Side-chain changes in a minibinder against a Rhodospirillales glycosyltransferase

The target is a glycosyltransferase from Rhodospirillales, or possibly one domain of it.

Target sequence: MQPGLHVFADEGQPDQRPFDVAVVMPSLLRPTLVRALRSVFAQTGDLRVQVMIGVDCLPSGDGAPEDVDALIVEACASRPPGWVVEVLWPGYSTSQRHGGFGRAMDGGVLRSVLSQLSNAPRVAYLDDDNWWSSDHLSSLLQAIDGEDWAWSGRWFIHPQTMKPICEDLWESVGIGGGVFRERFGGFVDPNCLMIDRVRIPEVLDLWNRPLPGDESQMSADRSVFNLLKGRPGRPTGQYSAWYVVRETDGMHPFRLRAMGEAWEKAGQGD

Starting binder sequence: MKKLDWEAIEKYIVYVINKYNEDGEKLTLSEAFEIVKEHFGLTDDDPEYQLDKLFYIVMQLYFMYADDDNLNV

Structure prediction before any mutation:
Amino acid sequence: MQPGLHVFADEGQPDQRPFDVAVVMPSLLRPTLVRALRSVFAQTGDLRVQVMIGVDCLPSGDGAPEDVDALIVEACASRPPGWVVEVLWPGYSTSQRHGGFGRAMDGGVLRSVLSQLSNAPRVAYLDDDNWWSSDHLSSLLQAIDGEDWAWSGRWFIHPQTMKPICEDLWESVGIGGGVFRERFGGFVDPNCLMIDRVRIPEVLDLWNRPLPGDESQMSADRSVFNLLKGRPGRPTGQYSAWYVVRETDGMHPFRLRAMGEAWEKAGQGD
Amino acid sequence: MKKLDWEAIEKYIVYVINKYNEDGEKLTLSEAFEIVKEHFGLTDDDPEYQLDKLFYIVMQLYFMYADDDNLNV
Repeated sequence: MQPGLHVFADEGQPDQRPFDVAVVMPSLLRPTLVRALRSVFAQTGDLRVQVMIGVDCLPSGDGAPEDVDALIVEACASRPPGWVVEVLWPGYSTSQRHGGFGRAMDGGVLRSVLSQLSNAPRVAYLDDDNWWSSDHLSSLLQAIDGEDWAWSGRWFIHPQTMKPICEDLWESVGIGGGVFRERFGGFVDPNCLMIDRVRIPEVLDLWNRPLPGDESQMSADRSVFNLLKGRPGRPTGQYSAWYVVRETDGMHPFRLRAMGEAWEKAGQGD
Repeated sequence: MKKLDWEAIEKYIVYVINKYNEDGEKLTLSEAFEIVKEHFGLTDDDPEYQLDKLFYIVMQLYFMYADDDNLNV
């Protein structure tokens, strides 16, 4: 596979009806994409989904993906009938860190562009190293009915063993909760969101708008949450996102204390 | 707009937290943030992102260094 737009759909005449939901995935085409996409294709609820993958890397050189054709064949093998997978690969990085012009360093340029291009009234987000339980989209679609947005909880997953550690009770807990309550009014991780892009179209640009003065330029997710927290929204009550912990995360010391023995138990090889 | 010495700020945060631990006194996250903010002459009129960055750093160091007795106050 080379840079360009690639479409994976059923044979025959295109079905041009709107999808029930679009799933937007920024990706570096890492092998974990297979698990992420399989979890999307395993969603229940008689849905028709538009899967939109934005590739934010060079096709060759250091950090370039390997064996892309085999990866995509494996990842798309379980695509349901009537679903569409679109891969947008510009052939360069959109990040200012890597010579691009996008302000967001967290894949937010591609989240913004693909959200705008979606042919669905609702948009959900999934990173290529995380995945979902089978009821994730259906529970969000139920929760978002009559609201501007909805959110799920998430499980923390151990980065070495891929075993579940515990539910996230502290960070991505919605409006007015958790450790971000007093200063930021809460938080919801992008992997947990569903947005009604018809009701609040202005949110889609915020994926490329890190907070002013943020030297890391990784805070576009906070910009999005800052808009959403003032809008009608509803939790699913389900912990349906599976979030792989990164030991280099600035929150890692807190996570270790909060998780306690659960971290050590999940870290055991068996 | 103030130039902040973040290395000095981090050292002071750790000092405050350890002082309360050694004295056996309760210290909440909100109290730690306000103590550090006041010490470096910051107010709510300072740029919001600068105050947000300060809060993140205080929070991270508070959860790293505060005694377990303080974490739920």

The site combines target loops, including G178–F184 and L211–E215, with helical residues such as R222, M251, P253, F254, R257 and A258. The 73-residue binder meets it mainly through helix 3 and the loop that follows. Residues numbered up to 73 are the binder's, and all higher numbers are the target's. Every structure here, and every verdict on whether binding rises, falls or holds, is computed rather than measured.

Round 1. Y56M replaces a helix 3 tyrosine that rests against the target's F180 and F184. The variant scores level with the starting design, which remains the running best. Methionine reaches the same phenylalanines, suggesting that nonpolar bulk is enough here without a ring.

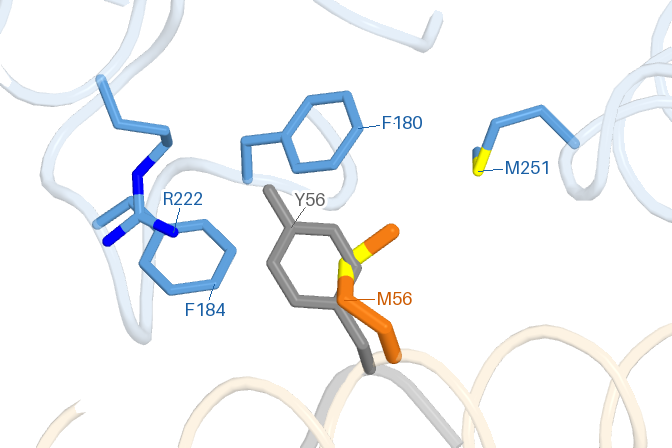
Y56M beside target F180, F184, R222 and M251, with the old side chain gray, the new one orange and target residues blue. The close-ups each come from a single predicted structure, whose polar contacts are dashed; the discussion ignores those that don't recur across predictions.

Round 2. A66S and V73F alter the terminal loop, where A66 forms a backbone hydrogen bond to R257 and V73 has no lasting contact. Predicted affinity increases, and both mutations are carried forward. S66 keeps the bond, while F73 settles against G178, V179 and F254. Nearby, L71 gains A258, and D68 trades its salt bridge with R257 for a backbone hydrogen bond. The new aromatic packing is a plausible cause, though the mutations are not tested separately.

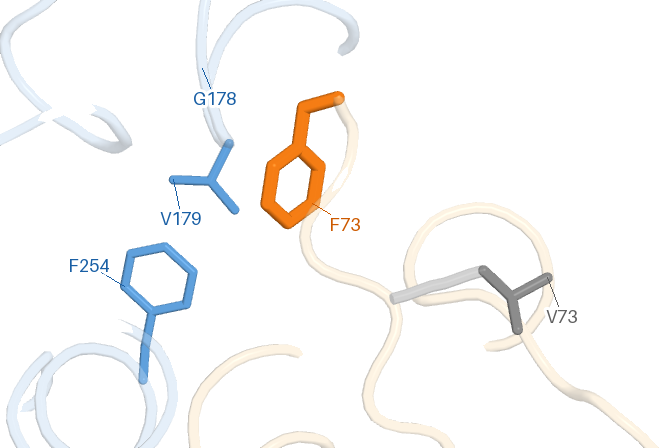
V73F near target G178, V179 and F254, with the old binder laid onto the new pose.

Round 3. M64K puts a charge on helix 3 where methionine lies against P253. Predicted affinity is essentially unchanged, and M64 stays. Lysine also touches the proline, probably through the hydrocarbon part of its side chain.

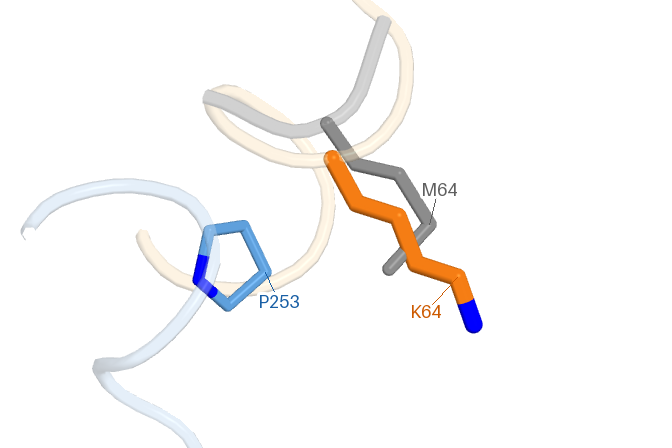
M64K beside target P253.

Round 4. L29M, D52T and F63H come together. L29 grazes V179; D52 forms a salt bridge with R183 and contacts F184; F63 lies against P253, F254 and R257. The variant scores below the running best and is dropped. The model cannot place it confidently. Losing the salt bridge or making the ring at 63 smaller and more polar could each be responsible.

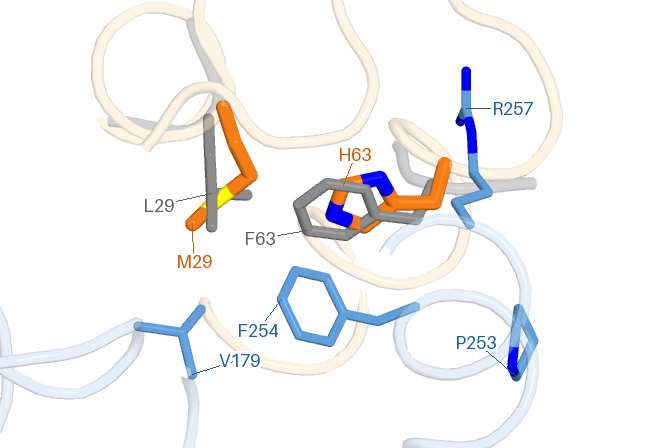
F63H and L29M with target V179, P253, F254 and R257.

Round 5. F33Y, M59L and N72D change one interface residue, M59, which touches V179, F180 and M251, and two with no persistent contact. The modelled interface improves, and this becomes the running best. L59 retains only M251, Y33 brushes R183, and D72 stays off the target. D68 recovers its salt bridge with R257, while F73 gains A258 and loses V179. These shifts do not clearly explain the gain.

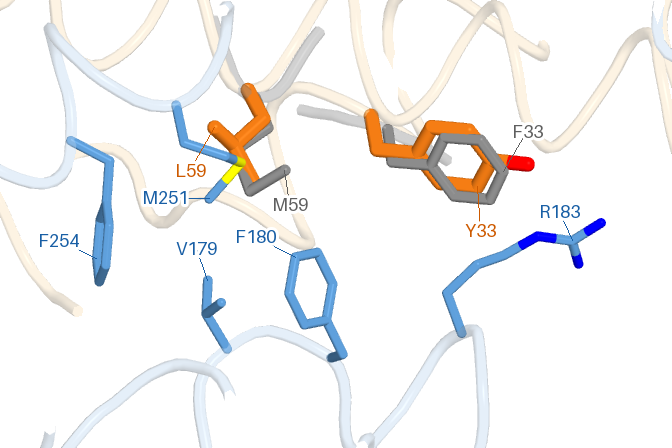
M59L and F33Y with target V179, F180, R183, M251 and F254.

Round 6. L71W and F73I exchange loop residues that both lean on R257, with F73 also covering F254 and A258. By the model, the variant is less likely to bind, and it is set aside. W71 still meets R257, but I73 reaches only V179. Lost packing on F254 is a likely cost, although the tryptophan may contribute.

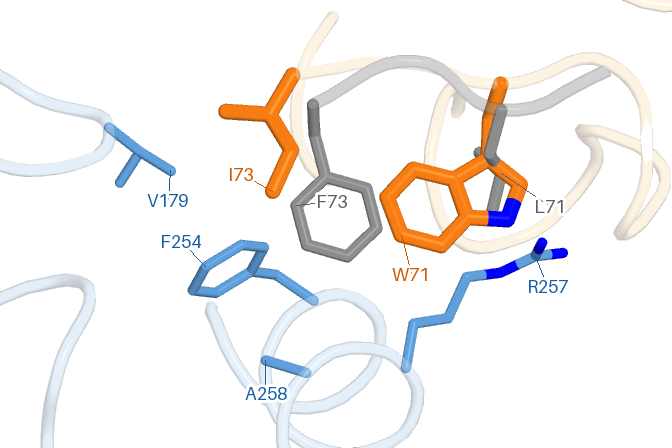
F73I and L71W with target V179, F254, R257 and A258.

Round 7. L29E and E48R replace a helix 2 leucine just touching V179 and a helix 3 glutamate at the fringe of R183 and R222. Predicted affinity decreases sharply, so neither is kept. No reliable pose emerges. R48 would bring positive charge toward the target's arginines, and E29 would put charge by a nonpolar residue; either could be unfavorable.

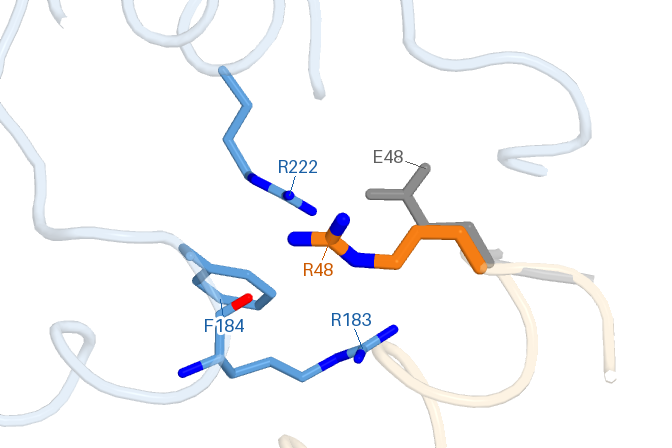
E48R near target R183, F184 and R222, with the variant laid onto the earlier pose.

Round 8. Y49E and D67L remove a helix 3 ring lying on P212 and G213 and a loop aspartate that skims R257. The variant scores far below the running best, which stands. Its placement is uncertain, but glutamate at 49 would give up flat packing and approach the acidic D214 and E215. The share due to D67L is unknown.

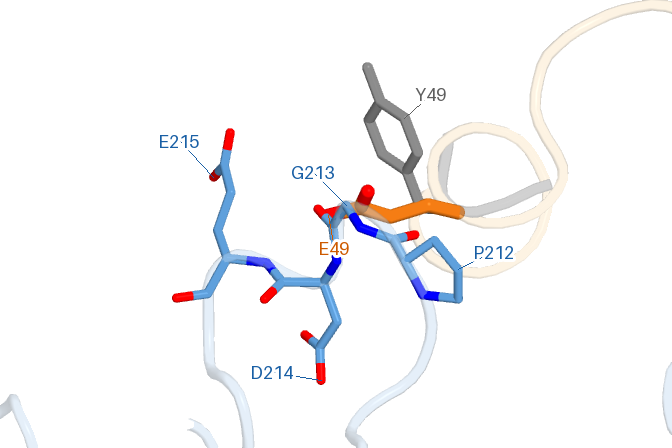
Y49E near target P212, G213, D214 and E215, with the variant laid onto the earlier pose.

Round 9. D69P changes a loop residue with no stable hold on the target. The modelled interface improves greatly, and the proline is carried forward. P69 packs against R257, L71 regains A258, and F73 shifts from A258 toward G178 and V179. Proline restricts the backbone and may hold the loop in a shape that suits the site. The gain comes despite the loss of D68's salt bridge with R257.

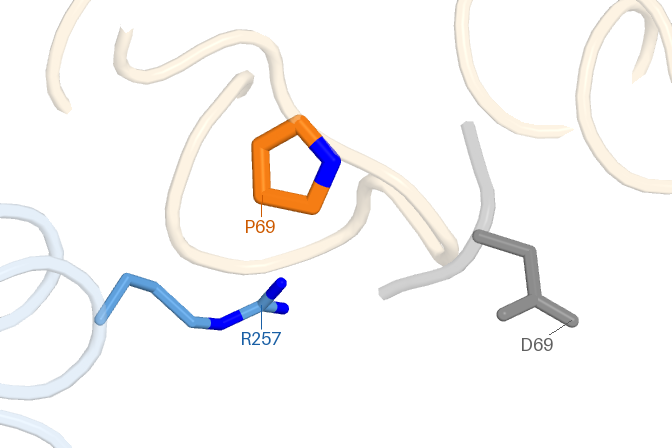
D69P beside target R257, with the old binder laid onto the new pose.

Round 10. Y33F and L51W alter neighbors of R183, which Y33 touches lightly from helix 2 and L51 packs against from helix 3. The variant is far less likely to bind, by the model, and is discarded. It has no confident placement. Since earlier designs dock with F33, crowding by the large tryptophan is the likelier explanation.

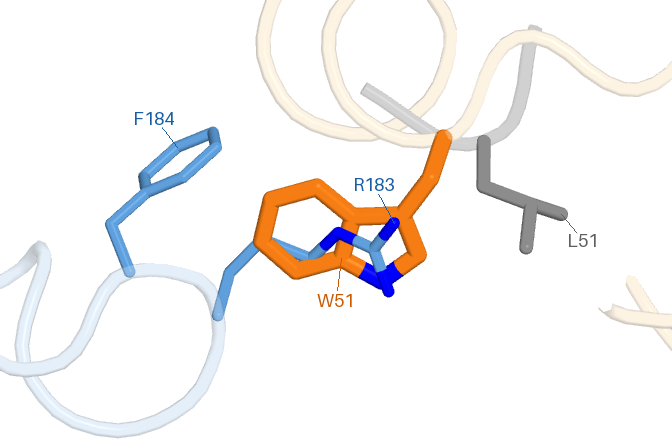
L51W near target R183 and F184, with the variant laid onto the earlier pose.

Round 11. F55G and F73Y change a helix 3 ring set against F180, R183 and F184 and the terminal ring on G178, V179 and F254. Predicted affinity decreases steeply, and both phenylalanines stay. The model finds no dependable pose. Glycine removes the packing at 55 and tends to destabilize helices, while the added hydroxyl at 73 may suit its nonpolar surroundings poorly.

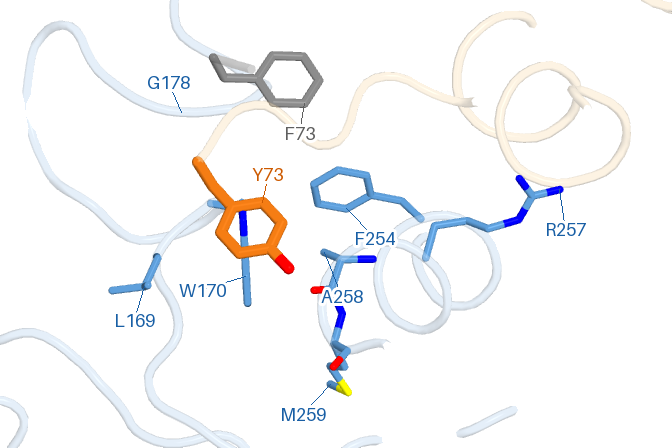
F73Y near target W170, G178, F254 and A258, with the variant laid onto the earlier pose.

Round 12. F73M alone replaces the ring that contacts G178, V179 and F254. The modelled interface deteriorates severely, and F73 is retained. M73 holds only V179, L71 loses A258, and Y56 moves from F180 and F184 to M251. This isolated mutation suggests that the flat ring helps seat the whole binder in a way that a flexible nonpolar chain cannot.

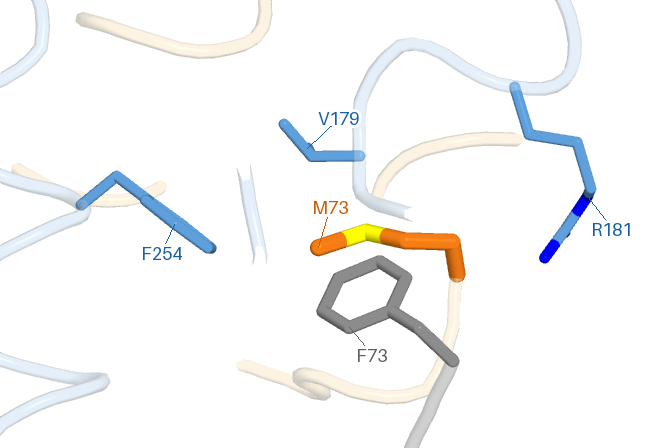
F73M near target V179, R181 and F254, with the old binder laid onto the new pose.

Round 13. S30D and E48M replace a helix 2 serine hydrogen-bonded to E182 and a glutamate in faint contact with R183. The pair scores far below the running best and is not kept. D30 puts negative charge next to E182, the binder's K37 comes close to the like-charged R183, and D52 loses its salt bridge. These changes probably outweigh M48's new packing on L211 and N226 and a hydrogen bond from Y33 to R183.

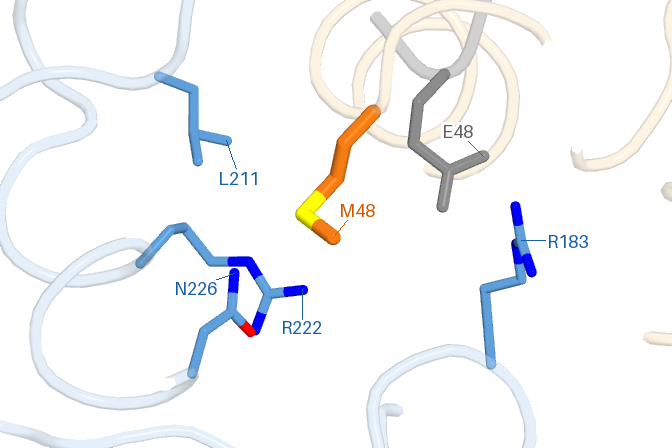
E48M with target R183, L211, R222 and N226.

Round 14. Q60R and F63Y lie on helix 3. Q60 just reaches G250 and P253, while F63 packs against P253, F254 and R257 and makes a backbone hydrogen bond to R257. Predicted affinity increases, and both join the running best. R60 now rests on P253, and Y63 preserves the phenylalanine's contacts. Firmer packing on the proline may help, but neither mutation can be credited alone.

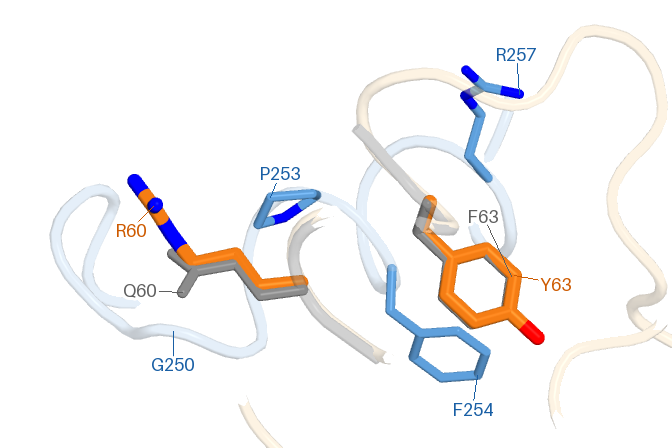
F63Y and Q60R with target G250, P253, F254 and R257.

Round 15. F55L and F73L substitute leucine for the rings facing F180, R183 and F184 and facing G178, V179 and F254, respectively. By the model, binding becomes much less likely, and the running best is unchanged. No pose is trustworthy. Leucine is nonpolar but lacks a broad flat face, and given round 12, the change at 73 could suffice to explain the drop.

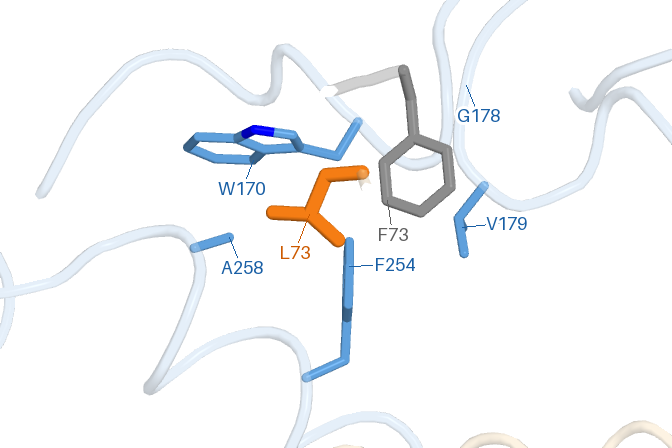
F73L near target W170, G178, V179 and F254, with the variant laid onto the earlier pose.

Round 16. R60Q restores glutamine where arginine contacts P253, and L71Y enlarges the residue lying on R257 and A258. The modelled interface deteriorates markedly, so both are left behind. Q60 packs on G250 instead, Y71 keeps the leucine's partners, and M64 loses a backbone hydrogen bond to R257. As with W71, a ring may be too bulky for this loop position, though the reversion at 60 confounds the comparison.

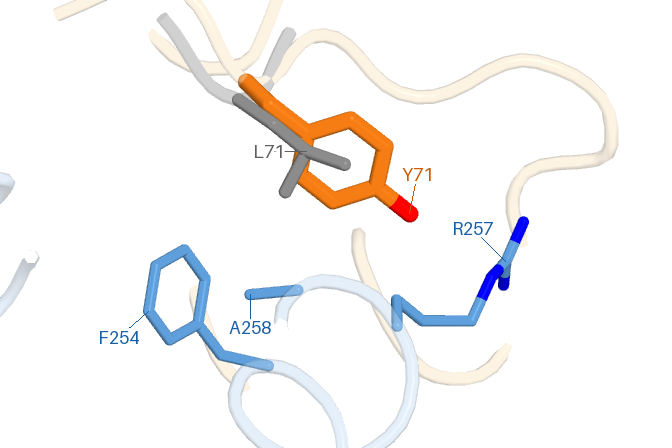
L71Y with target F254, R257 and A258.

Round 17. L51Y and K53L change helix 3 residues that pack on R183 and graze E215, respectively. Predicted affinity decreases greatly, and neither is adopted. Y51 only brushes F184, L53 has no sustained contact, and the distant L71 lifts off R257 and A258. A larger residue at 51 may shift the binder, consistent with round 10, and any attraction between K53 and E215 is also lost.

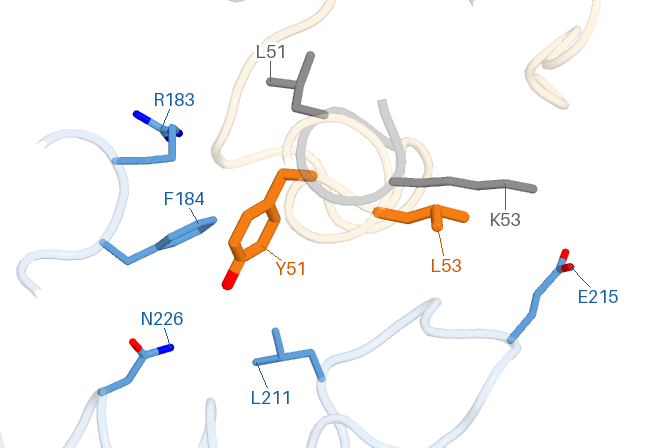
L51Y and K53L with target R183, F184, L211 and E215.

The best design overall comes from round 14 and carries F33Y, M59L, Q60R, F63Y, A66S, D69P, N72D and V73F. It scores far above the start, with a confidently predicted interface.

Final binder sequence: MKKLDWEAIEKYIVYVINKYNEDGEKLTLSEAYEIVKEHFGLTDDDPEYQLDKLFYIVLRLYYMYSDDPNLDF

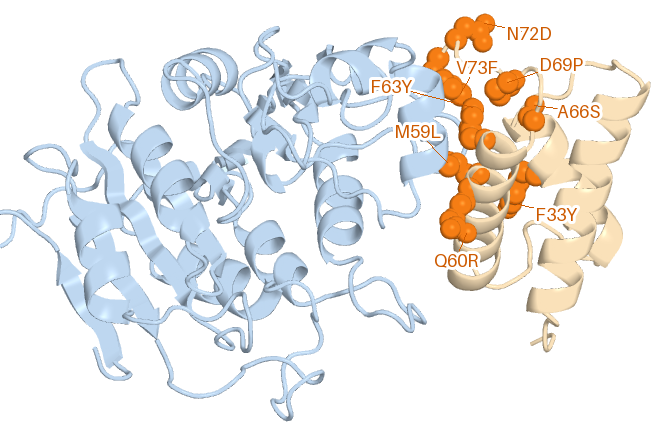
The final complex, with the target pale blue, the binder pale orange and side chains that differ from the start as orange spheres.

Against this target, the predictions favor a largely nonpolar helix face followed by a constrained loop. The clearest preferences, each supported by a single mutation, are phenylalanine at binder position 73, against the target's G178, V179 and F254, and proline at 69, against R257. Position 56 accepts tyrosine or methionine on F180 and F184, and position 64 accepts methionine or lysine on P253.

The remaining preferences rest on combined mutations and modelled contacts. They favor aromatic rings at 49 on P212 and G213, at 55 on F180, R183 and F184, and at 63 on P253, F254 and R257. Leucine suits 51, 59 and 71, and arginine suits 60. Polar support comes from S30 bonding to E182, D52 pairing with R183 and R222, and backbone hydrogen bonds to R257. The predictions argue against replacing the rings at 55 and 73 with nonaromatic residues, adding bulky rings at 51 or 71, and placing like charges near the target's E182, D214, E215, R183 or R222.